The target was a tripartite tricarboxylate transporter substrate binding protein from Pseudomonadota.

Target sequence: MKTLFVLAATAAIAITAQAQDWPQRPVRVIVPFAAGASPDILARIVNDKLAARIGQPLIVENKPGAGGNSGTDQASKAAPDGYTFLLSVNAPLVYNTVLYKNLPYDPFKDLVPVSLAATTPNVCAVSNGMNVESVKGWLDAMKRNPGQFNFASTGNGSISHLGVELIKLKTQSFAVHIPYASSGQAVTAIIQGDVQFACLPPVSVMPQAKAGRLKAIAVTSAECSALLPELPTLRESGLPDIQAVPWFAYMAPKGTPDAIVQRMSREIAAVLKDPEVQKRLQTAYFDPVGSTPEALAKFMGEELRRWKPVIERTGLKPD

Starting minibinder sequence: MTRRERLERDFDDTAYRLEAWAEYYAIVERDTGGRPTEAFKRAYRRMRRLYLRRLAELEAALNE

The two are predicted to dock like this:
Amino acid sequence: MKTLFVLAATAAIAITAQAQDWPQRPVRVIVPFAAGASPDILARIVNDKLAARIGQPLIVENKPGAGGNSGTDQASKAAPDGYTFLLSVNAPLVYNTVLYKNLPYDPFKDLVPVSLAATTPNVCAVSNGMNVESVKGWLDAMKRNPGQFNFASTGNGSISHLGVELIKLKTQSFAVHIPYASSGQAVTAIIQGDVQFACLPPVSVMPQAKAGRLKAIAVTSAECSALLPELPTLRESGLPDIQAVPWFAYMAPKGTPDAIVQRMSREIAAVLKDPEVQKRLQTAYFDPVGSTPEALAKFMGEELRRWKPVIERTGLKPD
Amino acid sequence: MTRRERLERDFDDTAYRLEAWAEYYAIVERDTGGRPTEAFKRAYRRMRRLYLRRLAELEAALNE
């Protein structure tokens, strides 16, 4: 009788001690892309102020590979204890469920949404050798020169790839897709003339456009960007219903306690309203969002419904 | 890069472009319900002939 009583009391104490104060140690944030890529830049901007708010460091762990699938898979299998989060993007979180027959994770089952942190307005840029300065000039050149142009992306199935494929369908034009490992490599390819155009993150494009090494001609957002007010949208330039922007979302492993998910979501949203953070985001061309978990879940579902038929219509394959 | 290596690269690139063009033509044909624009149809036929001629030239050069 005495031995059973002691074991029962020990078990009850252990259960209650783990639930009350999160976080009590550093938090991992897996970023499934290289250091210096847009999601890495965003994570580091957010983490600086987020650490102060939650009272613990956030450690970025870059896990690149397979277009972001490797790091996203690792995050999906992490302990659901509130000490591992993921900051990932469009393709590993949504599009790859359509592109890959044997994706090693399911982002809709194996991860839970935390917050849609930010978007960025991709910029369509053209090589100087195309001798065009407008969306109309760019599209006219593609129609007159079918099969003679290449375009760059940040990888098969990326939004920089899908956005251009949708433009091609809408205009009945053709250009050959050349995937690159990073937006920086894609921008260099435009400058060198290896490709003639791409729609890429503005953090990579705009310094080179300002230096005159290529021409920025439009944003891929539905509305004009306050970050790039001089650039028209594709919509207002005669391409209706094209909206093709990178988005960046915090996720947690399935089974992470809801109180932790909701707390982290509120803290991320608060950080994104901080004026110092907003200035750094503006410099890096991020539009802050700071959504709830529920709004991110809805948004991801809408993204799947929107892009699944486009992926199927374009016949895209992962490689 | 040797001359042969350059010819093999150019052959592979031309073959890739021809296949990509044919696949894309089929996609546009399906998306338009069998009615691509006349300009698009002419562009496809012209570029297909050019790619096939280029492949034949590269094959001949590789066999010398």

All structures described here were computed models, and all binding outcomes were predictions drawn from them rather than measurements.

The first variant combined A20K and W21E in helix 1 of the starting binder, which served as the initial template. A20 had only grazed target F174, while W21 had rested against target P146 and F174. Predicted recognition of the target improved. K20 reached target V176, and E21 lay against target F174 and V176 while hydrogen bonding to the G147 backbone. Binder F40 and Y44 also gained contact with F174, so removing the bulky indole may have let helix 2 settle closer. Neither mutation could be credited alone, and both entered the template.

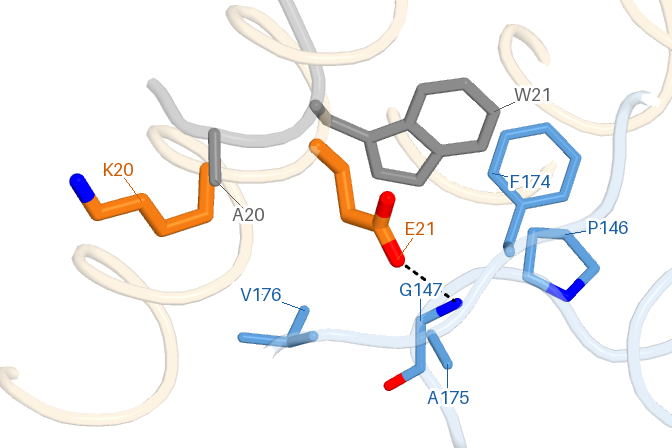
A20K and W21E near target P146, G147, F174 and V176, with old side chains in gray, new ones in orange and target residues in blue. Only one of the repeated predictions is pictured each time, with dashes for its possible hydrogen bonds; the description keeps to bonds found in a majority of the models.

Y24H replaced a helix 1 tyrosine that had contacted target K168, S173 and F174 and hydrogen bonded to the backbones of the first two. This mutation was predicted to help binding and was retained. H24 kept the K168 and F174 packing and the S173 bond. Meanwhile, binder I27 gained contact with target L169 and L316, and binder R30 bonded to the target T314 backbone, suggesting that the benefit came from better seating of the neighboring helical turns.

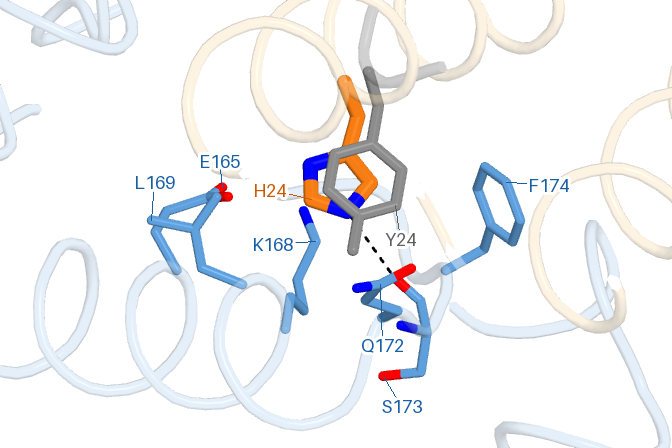
Y24H beside target K168, L169, S173 and F174.

H24K, T32A and P36H were introduced together. H24 had held the ring contacts just described, whereas T32 in helix 1 and P36 in the loop had merely brushed target Q172. This form was expected to grip the target far less tightly than the template and was discarded. It could not be placed reliably on the target. A flexible lysine may have substituted poorly for a flat ring, although losing the loop proline could also have mattered.

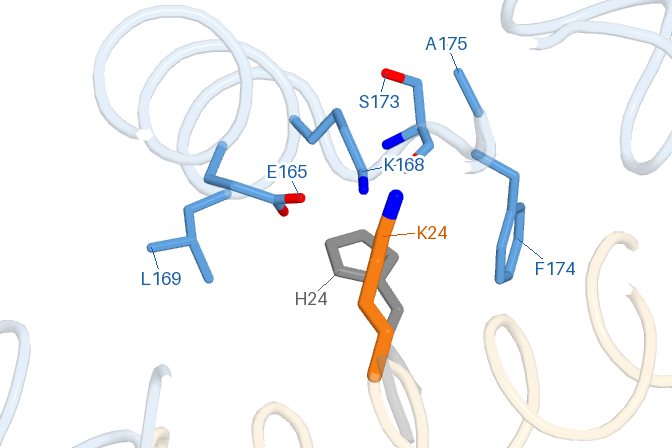
H24K, superimposed on the template's pose, near target K168, S173 and F174.

R30E reversed the charge of the helix 1 arginine that had leaned on target T314 and bonded to its backbone. With this mutation, modeled binding held about steady, and the template was left unchanged. E30 made no lasting contact, and binder H24 and I27 lost some packing, while binder E21 gained a bond to the target G147 backbone. The arginine's contacts therefore seemed dispensable, or at least open to compensation.

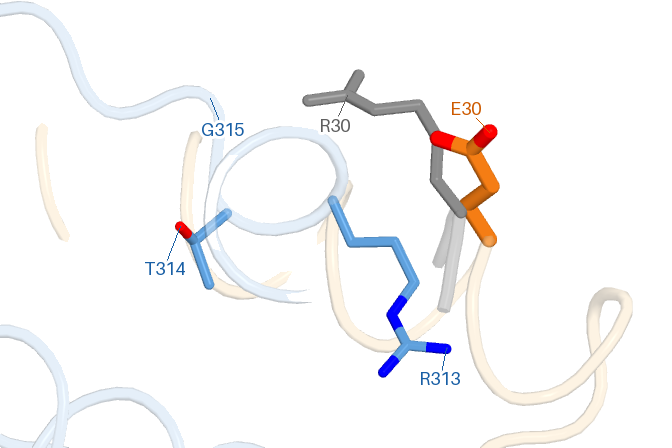
R30E opposite target R313, T314 and G315.

V28R and D31S altered the same end of helix 1. V28 had touched target Q172, and D31 had sat against target L169 and T314 while forming a salt bridge with R313. The variant's predicted binding fell far short of the template's, and it was set aside without a credible bound arrangement. Removing an acid and adding a base near target R313 plausibly spoiled the charge match, though the two effects were not separated.

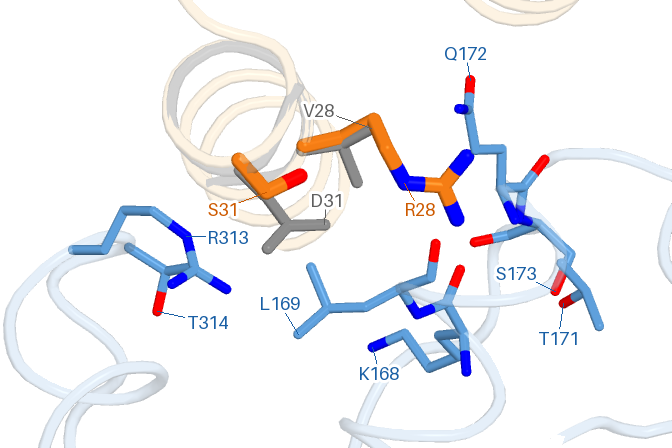
V28R and D31S, overlaid on the template's pose, with target L169, Q172, R313 and T314.

The next variant paired I27M in helix 1 with F40V in helix 2. I27 had nestled among target L169, T314 and L316, and F40 had covered target Q172 and F174. Its computed binding was judged far worse, so the template stood. No dependable complex emerged. Valine may have been too short to replace the phenyl ring, or methionine too flexible to replace the branched isoleucine.

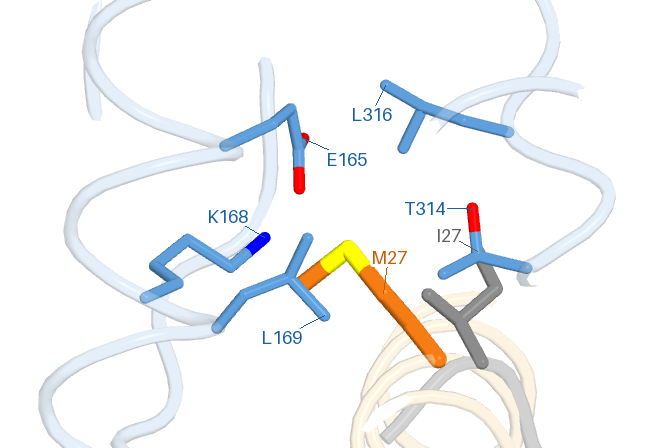
I27M, placed on the template's pose, among target L169, T314 and L316.

F40T and Y44W changed two helix 2 aromatics that had both met target F174, with F40 also touching target Q172. Predicted recognition was far poorer than in the template, and neither mutation was kept. The binding geometry was uncertain. A second setback involving a smaller residue at position 40 hinted that its ring mattered, but crowding by the tryptophan remained possible.

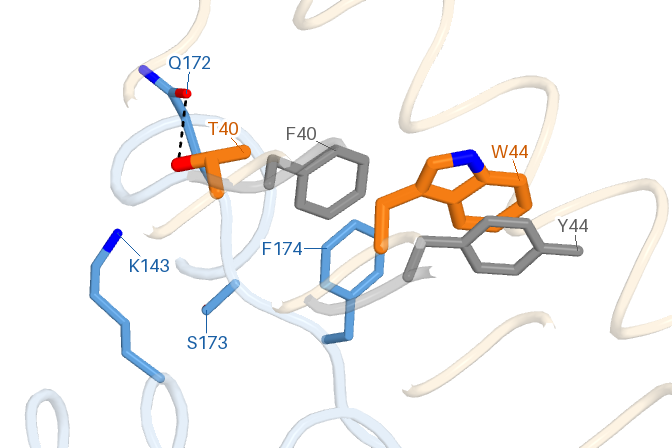
F40T and Y44W near target K143, Q172 and F174.

V28A and R30Q shortened the helix 1 side chains that had contacted target Q172 and T314, respectively. The pair was predicted to hinder binding severely and was dropped. The model gave no trustworthy placement. Since glutamate had been tolerated at position 30, lost valine packing was a reasonable suspect, although glutamine could not be cleared.

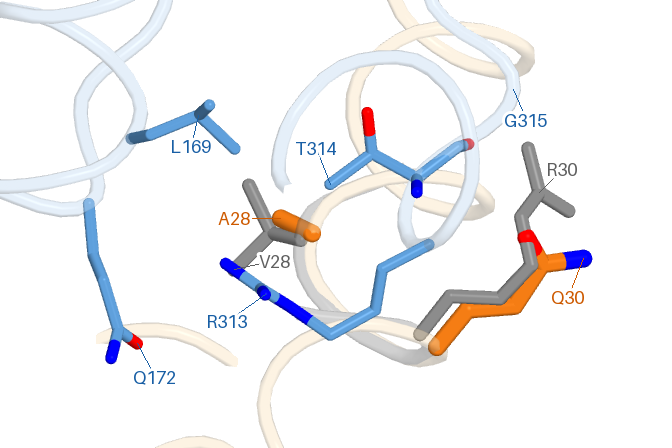
V28A and R30Q, superimposed on the template's pose, near target Q172, R313 and T314.

R30F, made alone, put an aromatic ring where arginine had bonded to the target T314 backbone. This form was expected to hold the target much more loosely and was not adopted. No convincing complex was available to explain why. Loss of the arginine seemed insufficient, given R30E, so a bulky hydrophobic ring was perhaps itself unsuitable at this polar edge.

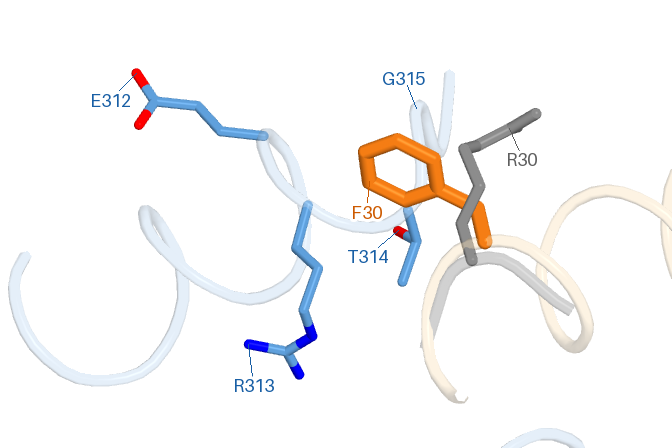
R30F, overlaid on the template's pose, beside target E312, R313 and T314.

K20A, E21I and P36N came next. In the current template, K20 had touched target V176 and formed a salt bridge with D319, E21 had lain across target F174 and V176, and loop residue P36 had skimmed target Q172. Introducing the three gave far looser modeled binding, and they were rejected. A20 made no stable contact, I21 retained only F174, and N36 remained marginal. Binder R17 also lost its bond to the target G147 backbone, and binder I27 traded target L169 and L316 for R313. The long, charged side chains probably offered reach and polar interactions that the shorter hydrophobic ones lacked.

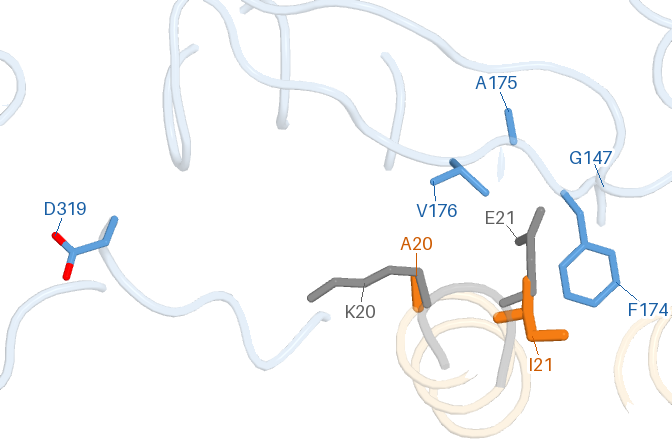
K20A and E21I with target G147, F174, V176 and D319.

R30S substituted a small polar residue for the arginine beside target T314. Its predicted binding roughly paralleled that of the template, which was retained. As with glutamate, position 30 disengaged and binder I27 left target L169 and L316, while binder E21 bonded to the target G147 backbone. This supported the inference that position 30 needed no direct contact, even though it did not accept every side chain.

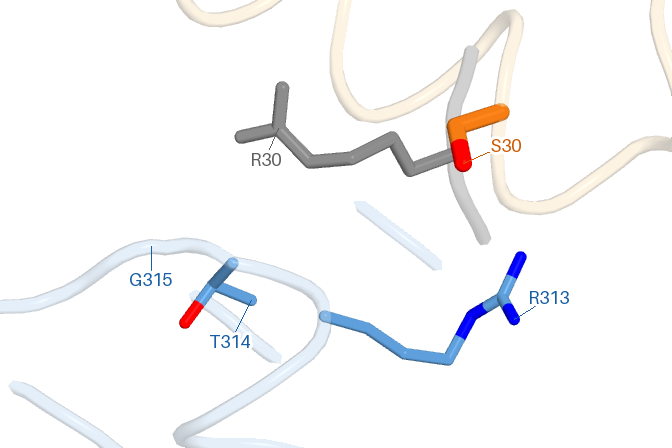
R30S opposite target R313, T314 and G315.

V28M and A43M enlarged one residue on each helix, where V28 had met target Q172 and A43 target P146. Computed binding was judged much worse, and the variant was abandoned. Yet both methionines reached further, M28 adding target L169 and M43 adding target K143 and F174. Binder I27 lost its leucine contacts and R30 its backbone bond, but similar losses had been tolerated in R30E and R30S. The contacts thus did not explain the decline, though crowding was conceivable.

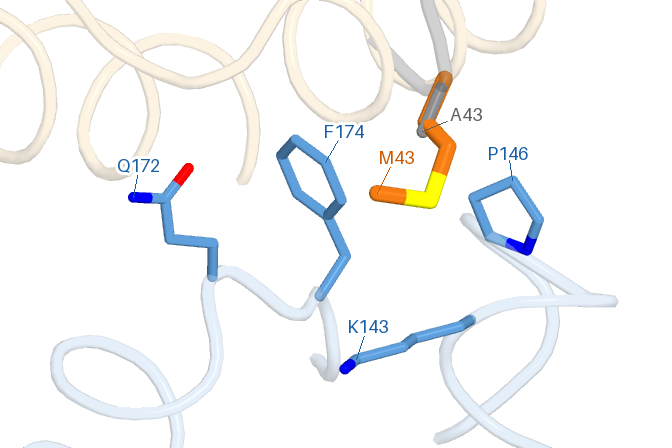
A43M beside target K143, P146 and F174.

H24W in helix 1 was combined with A39E and L50R in helix 2. H24 had contacted target K168 and F174 and bonded to the S173 backbone, whereas A39 and L50 had lacked consistent partners. Predicted recognition improved over the template, and all three mutations were carried forward. W24 preserved the histidine's interactions and extended to target E165 and L169. E39 formed a salt bridge with target K143, and R50 bonded to the target P146 backbone, although binder I27 lost target L169. The broader ring and the new polar contacts could each have contributed.

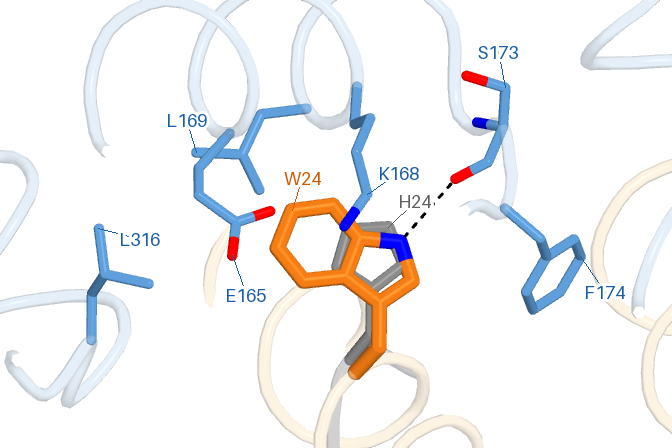
H24W among target E165, K168, L169, S173 and F174.

Y16D, E21P and E39L were made on this new template. In helix 1, Y16 had lightly touched target V176 and H177, and E21 had rested on target F174 and V176. In helix 2, E39 had paired with target K143. The combination was predicted to hinder binding greatly and was not kept. No reliable bound structure resulted. Proline probably distorted helix 1, and leucine could not sustain the salt bridge, but no mutation was tested alone.

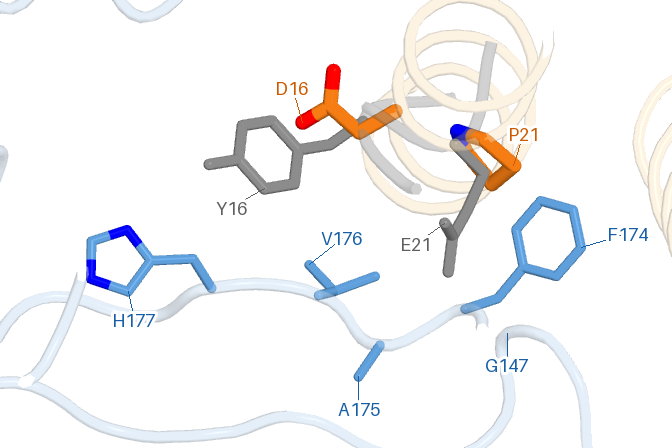
Y16D and E21P, placed on the template's pose, near target F174, V176 and H177.

The best design overall carried A20K, W21E, Y24W, A39E and L50R, and its predicted binding was far better than that of the starting binder, with a confidently modeled interface.

Final sequence: MTRRERLERDFDDTAYRLEKEAEWYAIVERDTGGRPTEEFKRAYRRMRRRYLRRLAELEAALNE

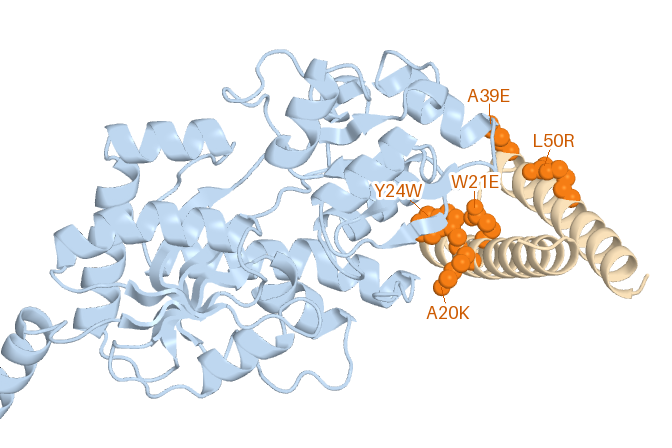
The final complex, with the target in pale blue, the binder in pale orange and side chains that differ from the start as orange spheres.

Taken together, the predictions favored a binder whose two helices enclosed the target segment from Q172 to V176. On helix 1, they favored long, charged residues at positions 20 and 21 and, at 24, an aromatic ring able to hydrogen bond to the target S173 backbone. The best design also kept branched hydrophobic residues at 27 and 28, an acid at 31 facing target R313, and R17 bonded to target G147, F149 and N150, while loop residue T37 held target Q172. On helix 2, the favored arrangement placed aromatics at 40 and 44 against target F174, a small residue at 43 and methionine at 47 against target P146, an acid at 39 near target K143, and hydrogen bond donors at 50 and 51 toward the target P146 and G147 backbones.

Binder position 30 accepted arginine, glutamate or serine, but phenylalanine was disfavored. The other cautions rested on combined mutations and were less certain individually: the predictions argued against losing the ring at 24 or 40, resizing V28, enlarging A43, removing the charges at 20, 21 or 31, and placing proline within helix 1.